Interviewer: The binder covers a strand edge, with neighbouring helix and loop surfaces, on UPF0102 protein CK544_05325 from Planctomycetota.

The target sequence is MCAAFPPHRHGREDFAHTLAAMEPTSNSLSRAEIGVAGERAAAQYLADRGYTVMERNLRIGDDEADIVAMAPGGAVAIVEVKTRRGPWNPEERVDAVKQGNLVRLAATLLERPEFHDRMFQFDVVAVSVETDGTLTVLHWPHAFDAGGTPW

The starting minibinder is MRALPMELVLRRLGLRLSLRREDGRVIVDLYDPEGRRVRREVDIRAYPSEAALKDALAEAIEEARAEVARHLDPGDRAGAARLAQMAKDVLRAL

This is the structural model for those sequences.
Amino acid sequence: MCAAFPPHRHGREDFAHTLAAMEPTSNSLSRAEIGVAGERAAAQYLADRGYTVMERNLRIGDDEADIVAMAPGGAVAIVEVKTRRGPWNPEERVDAVKQGNLVRLAATLLERPEFHDRMFQFDVVAVSVETDGTLTVLHWPHAFDAGGTPW
Amino acid sequence: MRALPMELVLRRLGLRLSLRREDGRVIVDLYDPEGRRVRREVDIRAYPSEAALKDALAEAIEEARAEVARHLDPGDRAGAARLAQMAKDVLRAL
């Protein structure tokens, strides 16, 4: 019998308890701490939605992906995580240069046996850290594609 | 609507709002902390412009929020209001 990590925690009390223990109020967090909390929250959010997280902070040359995960449909999701204090800001979306970098990273991954013949998708997860420490997660699956063509 | 699909989650409170296109409609789902779902559907063809569609979606989001709020504790009601407002702000920005 495989040693199981705990079942997914669902429900308000379990979620709130876990989150409160790990995420202090946003006014007390440094910029680096906010980034770590956001990436952790994004990874947990994706797992809750049936993604299987494969890599975090994967760097290949000058290109970096915040999260690489298998999406529920079998595609490999390259996920960009944007974290900030306060409300989501539309101007912090992934620009064309970063999109190109992530597409290049995906092309490199396609050369690996575990990714050969996989479809890739590019997701954006924005995490807003409220003053009371609450995290709001906004997810766009398939936010852009390799040709820069909107869906 | 280029911003769709999208999903917003207030993780501390277990509130979730999902918008997606399906069969010429936008499906608006708001889930409370116990997983109960309130759904609204907006017919895309009924609106002559993207601006009109966005207004209809904002109204559908508010209707879902109001219905969910009737069964929520005060703190959860505030969370639902924040989630709904963020969703409306995202729609207007995109």
């Amino acid at each position: 019998m495989c040693a199981a990590f705990p079942p997914h925690r669902h429900g308000r009390e379990d979620f709130a308890h876990t989150l409160a223990a790990m995420e202090p109020t946003s006014n007390s967090l440094s910029r680096a701490e906010i980034g770590v909390a956001g990436e952790r929250a994004a990874a947990q959010y994706l797992a809750d939605r049936g993604y299987t997280v494969m890599e975090r902070n994967l760097r290949i040359g000058d290109d970096e992906a915040d999260i690489v995960a298998m999406a529920p449909g079998g595609a490999v999701a390259i996920v960009e995580v944007k974290t900030r204090r306060g409300p989501w800001n539309p101007e912090e979306r992934v620009d064309a240069v970063k999109q190109g970098n992530l597409v290049r990273l995906a092309a490199t991954l396609l050369e690996r046996p575990e990714f050969h013949d996989r479809m890739f998708q590019f997701d954006v997860v924005a995490v807003s850290v409220e003053t009371d420490g609450t995290l709001t997660v906004l997810h766009w699956p398939h936010a852009f594609d390799a040709g820069g063509t909107p869906w | 609507m280029r911003a769709l699909p999208m999903e917003l989650v207030l993780r501390r409170l277990g509130l979730r709002l999902s918008l997606r296109r399906e069969d010429g409609r936008v499906i608006v789902d708001l889930y409370d902390p116990e997983g109960r779902r309130v759904r609204r559907e907006v017919d895309i063809r009924a609106y002559p412009s993207e601006a009109a569609l966005k207004d209809a979606l904002a109204e559908a989001i508010e209707e879902a929020r109001a219905e969910v709020a009737r069964h929520l504790d005060p703190g959860d009601r505030a969370g639902a209001a924040r989630l709904a407002q963020m969703a409306k702000d995202v729609l207007r920005a995109l």

How are changes judged?

Designer: Each round makes replacements in the binder and compares the result with the parent, the best design so far. The structures, and whether binding rises or falls, are computed predictions that no measurement has confirmed.

Interviewer: What do p.Met6Glu, p.Leu83His and p.Leu94Glu do together?

Designer: Predicted binding is much weaker. In the parent, Met6 on the first strand rests against target Leu138 and Trp140, terminal Leu94 grazes the target, and helical Leu83 has no steady contact. The variant cannot be placed reliably, and with three hydrophobic residues turned polar, none can be blamed alone.

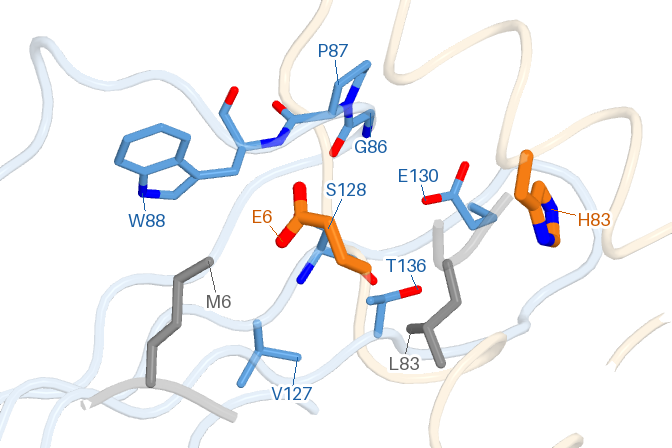
Replacements p.Met6Glu and p.Leu83His on the parent's pose near target Trp88 and Thr136, with old side chains gray, new ones orange and target residues blue. Only one of the repeated predictions is pictured each time, with dashes for its possible hydrogen bonds; the discussion ignores those that don't recur across predictions.

Interviewer: And p.Glu7Val?

Designer: It is expected to hurt greatly. Binder Glu7 hydrogen-bonds to target Tyr45, forms a salt bridge with Arg49 and pairs backbones with His139. Valine cannot make those side-chain bonds, which may explain why no convincing pose emerges.

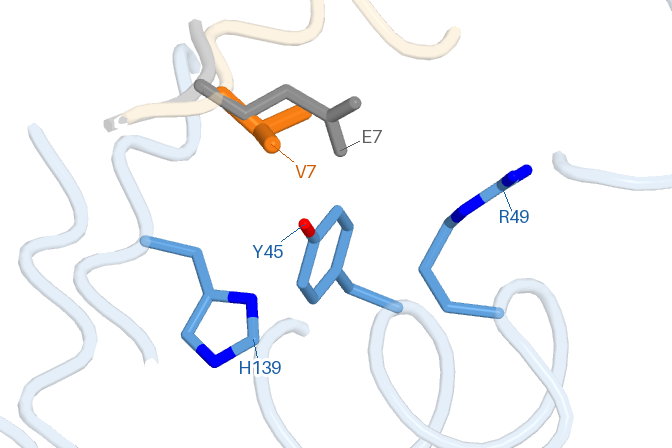
Replacement p.Glu7Val beside target Tyr45, Arg49 and His139.

Interviewer: What about p.Asp76Pro, in the second helix?

Designer: Predicted affinity is about the same, so the parent stays. Neither residue steadily contacts the target, although binder Arg11 loses its contacts with target Leu135 and Val137.

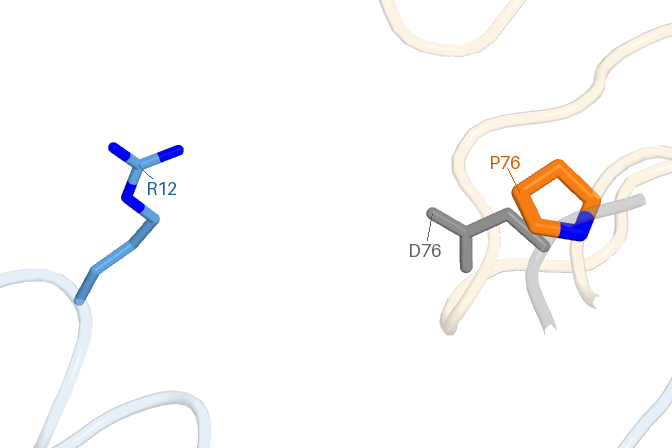
Replacement p.Asp76Pro, shown with target Arg12.

Interviewer: Further along that helix, p.Val90Ala?

Designer: That is a poorer predicted binder. The parent's Val90 nestles against target Trp88 and Leu138. Alanine probably fills this hydrophobic patch less well, though the variant's placement is uncertain.

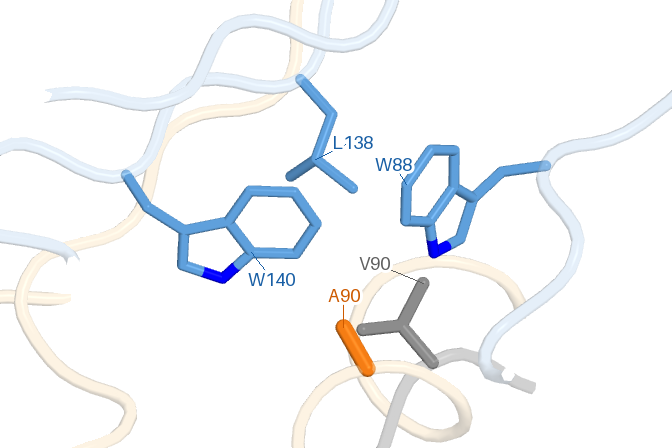
Replacement p.Val90Ala near target Trp88, Leu138 and Trp140.

Interviewer: How does p.Arg11Ser fare, on the first strand?

Designer: Predicted binding is stronger, and this becomes the parent. Arginine forms a salt bridge with target Asp48 and touches Val137. Serine gives those up but keeps the backbone pairing with target Leu135, adds a hydrogen bond to that backbone, and sits against Phe15 and Leu135. A small hydroxyl side chain may fit this edge better.

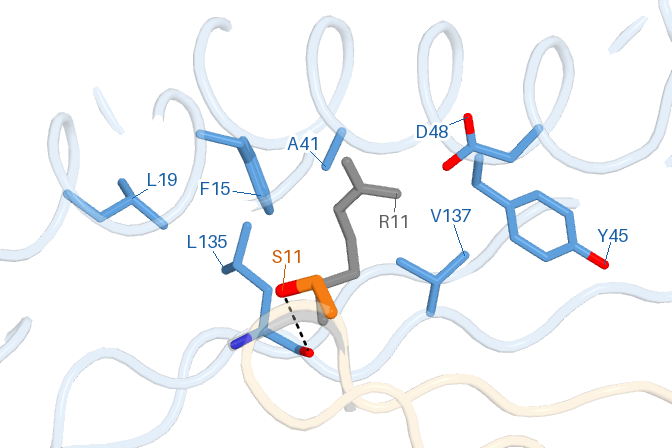
Replacement p.Arg11Ser among target Phe15, Asp48, Leu135 and Val137.

Interviewer: What follows from p.Ala3Leu with p.Glu7Ala?

Designer: Predicted affinity is far lower, with no dependable pose. Binder Ala3, in the opening loop, bonds to target Trp140 through its backbone, which leucine could also do. Losing Glu7's bonds to target Tyr45 and Arg49 is the likelier cause, though this round cannot separate them.

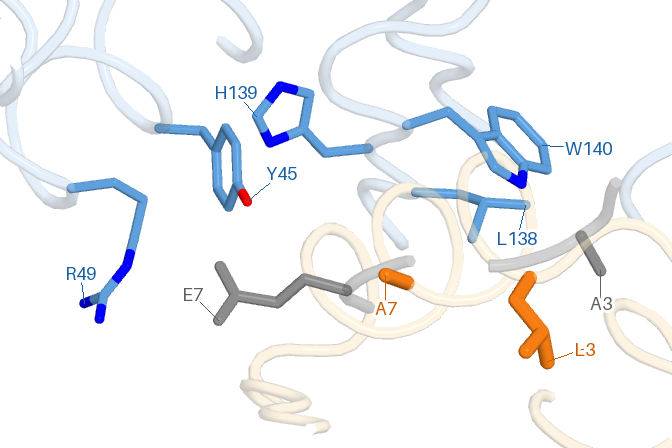
Replacements p.Glu7Ala and p.Ala3Leu on the parent's pose, near target Tyr45, Arg49 and Trp140.

Interviewer: And p.Val9Tyr with p.Val90Ser?

Designer: The pair is predicted to bind much more weakly. Binder Tyr9 keeps valine's contacts with target Tyr45 and Val137. The parent's Val90 leans on target Trp88 and Trp140, whereas serine only brushes that patch, and binder Arg82 loses its salt bridge to target Asp132. Poorer hydrophobic packing is plausible, but tyrosine may contribute.

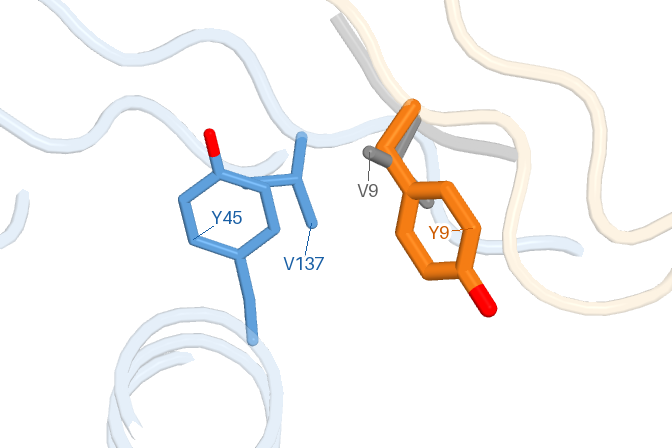
Replacement p.Val9Tyr beside target Tyr45 and Val137.

Interviewer: What about p.Arg82Ser, p.Met86Gln and p.Val90Lys, all in the second helix?

Designer: Together they are expected to hurt badly. The parent's Arg82 pairs with target Asp132, while its Met86 and Val90 cover target Trp88, Thr136 and Trp140. No reliable pose remains, perhaps because polar side chains suit that aromatic surface poorly.

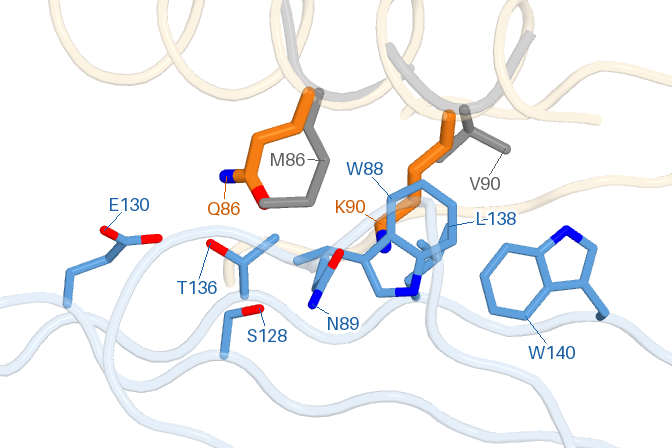
Replacements p.Val90Lys and p.Met86Gln on the parent's pose, near target Trp88, Thr136 and Trp140.

Interviewer: And p.Pro5Tyr, p.Glu7Trp and p.Leu13Tyr?

Designer: They give a far poorer predicted binder, whose position is unresolved. In the parent's loops, Pro5 touches target Pro141 and Leu13 has no steady partner. Glu7's salt bridge to target Arg49 is again impossible, although the added bulk could also matter.

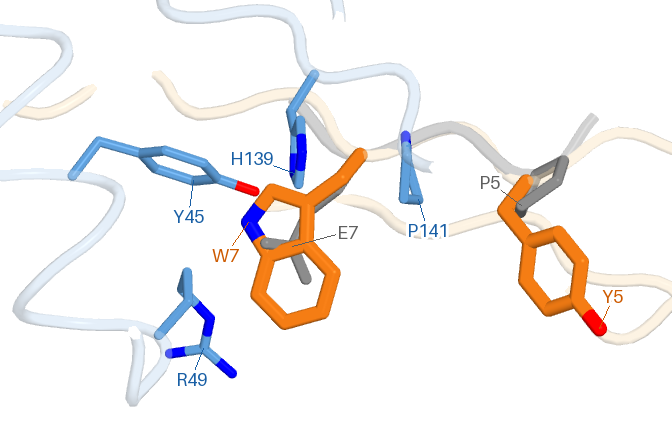
Replacements p.Glu7Trp and p.Pro5Tyr on the parent's pose, near target Tyr45, Arg49 and Pro141.

Interviewer: What happens with p.Glu7Gln, p.Arg12Tyr and p.Leu83Ile?

Designer: Predicted binding is far weaker. Binder Gln7 keeps the backbone pairing and hydrogen-bonds to target Arg49, but lacks the salt bridge and the bond to Tyr45. Binder Tyr12 gains contact with target Asp132 and Thr134, while binder Ile83 loses leucine's faint touch on target Thr136. The missing charge may matter, though three replacements and a shifted pose leave doubt.

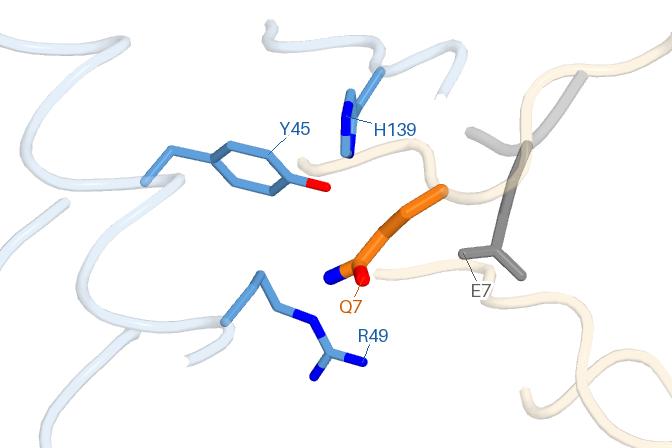
Replacement p.Glu7Gln beside target Tyr45, Arg49 and His139.

Interviewer: At the binder's C-terminus, p.Leu94Tyr?

Designer: Predicted affinity is much lower. Leucine lies against target Trp88 and Trp140. Tyrosine keeps Trp140 and bonds to the backbones of target Pro90 and Glu92, but binder positions 90, 93 and 94 all lose their packing against Trp88. The new hydrogen bonds apparently do not repay that loss.

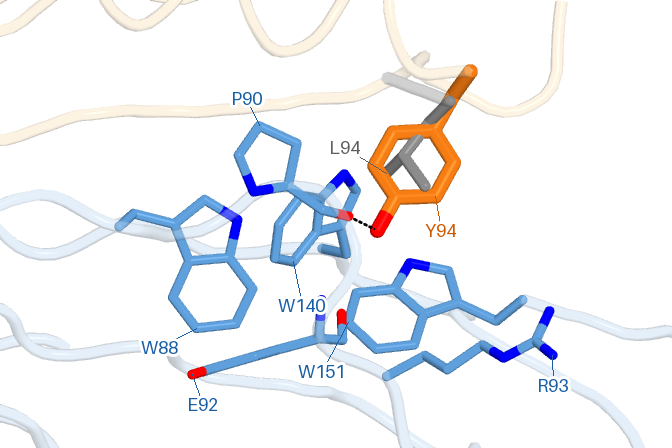
Replacement p.Leu94Tyr among target Trp88, Pro90, Glu92 and Trp140.

Interviewer: How about p.Met6Glu, p.Leu10Val and p.Ala58Ser?

Designer: This combination is predicted to bind more tightly and becomes the parent. Binder Glu6 trades methionine's packing for backbone pairing with target His139 and contact with Pro141. On the same strand, Val10 keeps target Thr136 but loses Thr134, while binder Ser58, in the first helix, has no steady contact.

The pose shifts, and binder Arg2 reaches target Trp140 and the backbones of Pro90 and Glu92. No single replacement earns the credit, and p.Met6Glu, also present in the first round, shows how much companions can matter.

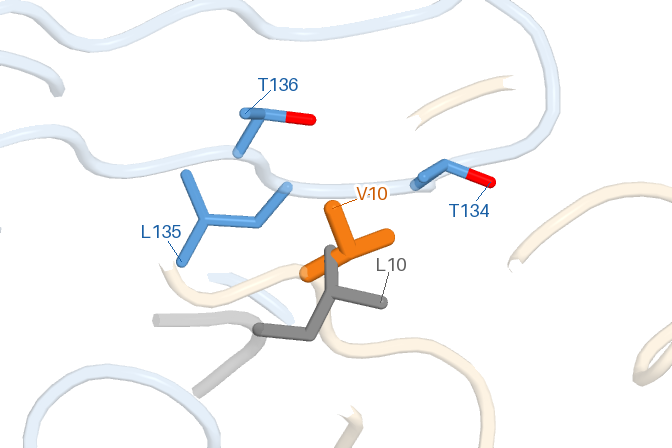
Replacement p.Leu10Val beside target Thr134, Leu135 and Thr136.

Interviewer: What do p.Arg2Tyr and p.Ala3Trp do?

Designer: Predicted binding is essentially unchanged, and neither is kept. Binder Tyr2 gives up arginine's contacts but touches target Arg93 and makes a backbone bond to Trp140, a bond that binder position 3 loses. The gains and losses may cancel.

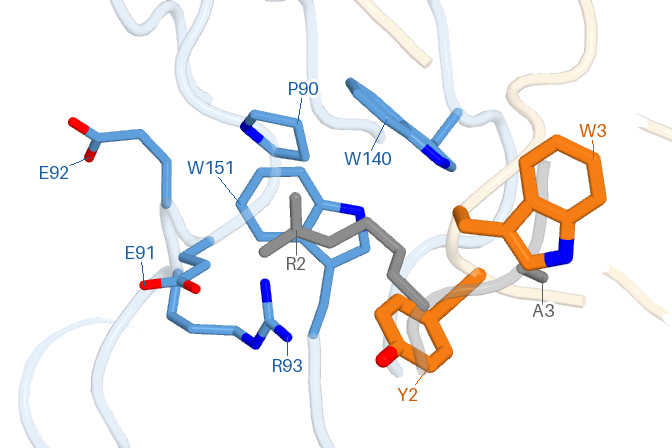
Replacements p.Arg2Tyr and p.Ala3Trp near target Pro90, Glu92, Arg93 and Trp140.

Interviewer: And p.Leu13Lys with p.Asp76Glu?

Designer: Predicted affinity is far higher, and both are carried forward. Binder Lys13 gains a backbone hydrogen bond to target Glu23, where leucine has no steady contact; position 76 still has none. In the shifted pose, binder Arg82 forms a salt bridge with target Asp132, and binder Met86 meets target Glu130 and Thr134. Binder Asp89 also no longer sits close to the like-charged Glu130. The benefit may come from this broader reseating, and neither replacement is isolated.

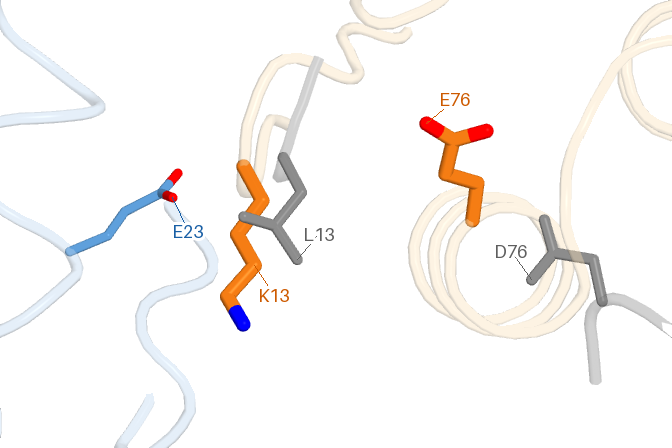
Replacements p.Leu13Lys and p.Asp76Glu, shown with target Glu23.

Interviewer: On the second strand, p.Arg16His?

Designer: It is expected to make little difference, so the parent stays. Binder Arg16 lies against target Phe15 and Arg12, despite the latter's matching charge. Histidine instead touches target Pro6 and Leu19 in a shifted pose, apparently an even trade.

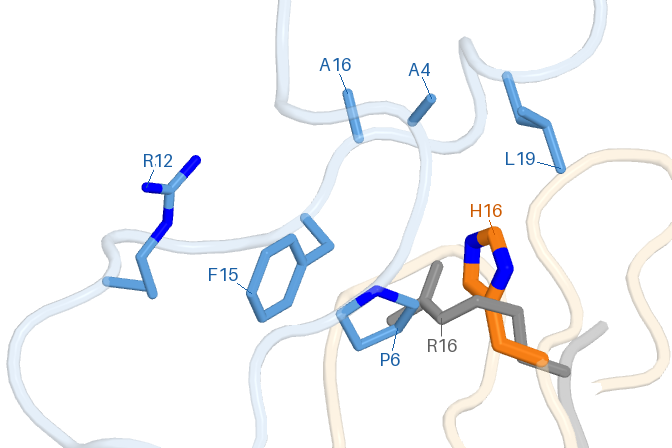
Replacement p.Arg16His among target Pro6, Arg12, Phe15 and Leu19.

Interviewer: And p.Arg16Gln?

Designer: Predicted affinity is again similar, and arginine stays. Glutamine only skims target Arg12, Ala16 and Arg49, so relief from charge repulsion may offset lost packing.

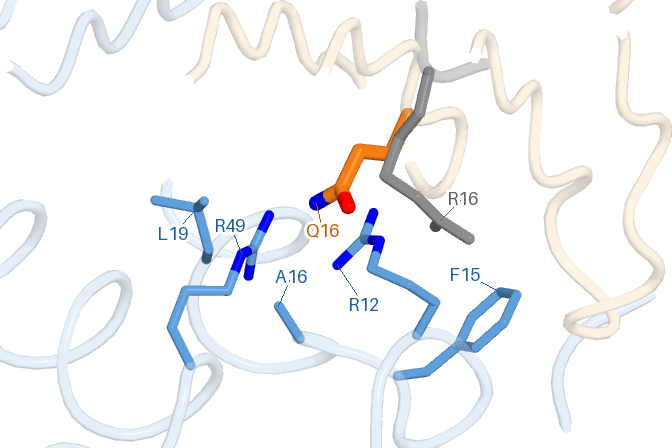
Replacement p.Arg16Gln near target Arg12, Ala16 and Arg49.

Interviewer: What about p.Ile27Met with p.Arg82Thr?

Designer: Predicted binding hardly changes, and neither is kept. Binder position 27, on the third strand, has no steady contact either way. Binder Thr82 loses the salt bridge and scarcely reaches target Asp132, suggesting that bridge is dispensable here.

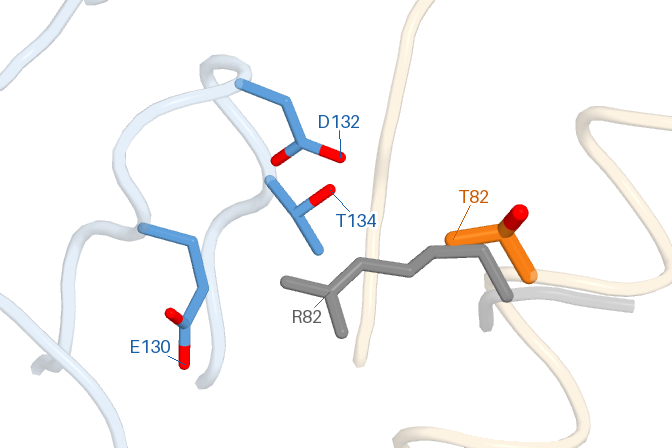
Replacement p.Arg82Thr near target Glu130, Asp132 and Thr134.

Interviewer: Which design is best overall?

Designer: The one carrying p.Met6Glu, p.Leu10Val, p.Arg11Ser, p.Leu13Lys, p.Ala58Ser and p.Asp76Glu. It is predicted to bind far more tightly than the start, with a confidently modelled interface.

Its sequence is MRALPEELVVSRKGLRLSLRREDGRVIVDLYDPEGRRVRREVDIRAYPSEAALKDALSEAIEEARAEVARHLDPGERAGAARLAQMAKDVLRAL

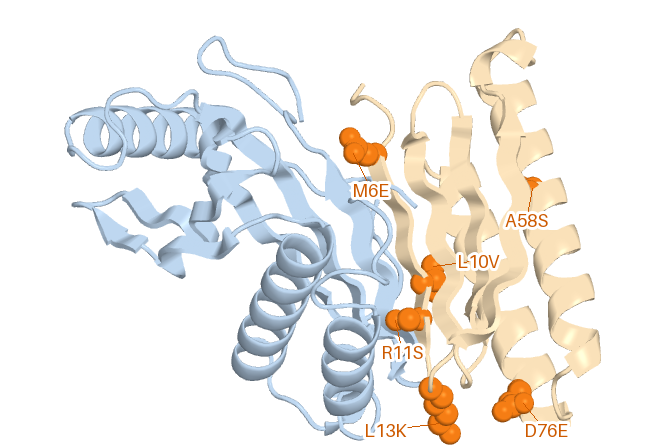
The whole final complex, with the target pale blue, the binder pale orange and side chains that differ from the start as orange spheres.

Interviewer: So what does this target want from a binder?

Designer: The predictions favor a strand whose positions 6, 7, 9 and 11 pair backbones with target His139, Val137 and Leu135. They favor glutamate at binder position 7, facing target Tyr45 and Arg49, and serine over arginine at binder position 11. Aliphatic binder residues Val90 and Leu94 suit the patch of target Trp88, Leu138 and Trp140. Binder Glu6 and Lys13 are supported only within their combinations, while positions 2, 3, 16 and 82 tolerate some change.

The predictions argue against removing binder Glu7's carboxylate, shrinking Val90 or making it polar, and enlarging Leu94 to tyrosine, even when that adds hydrogen bonds.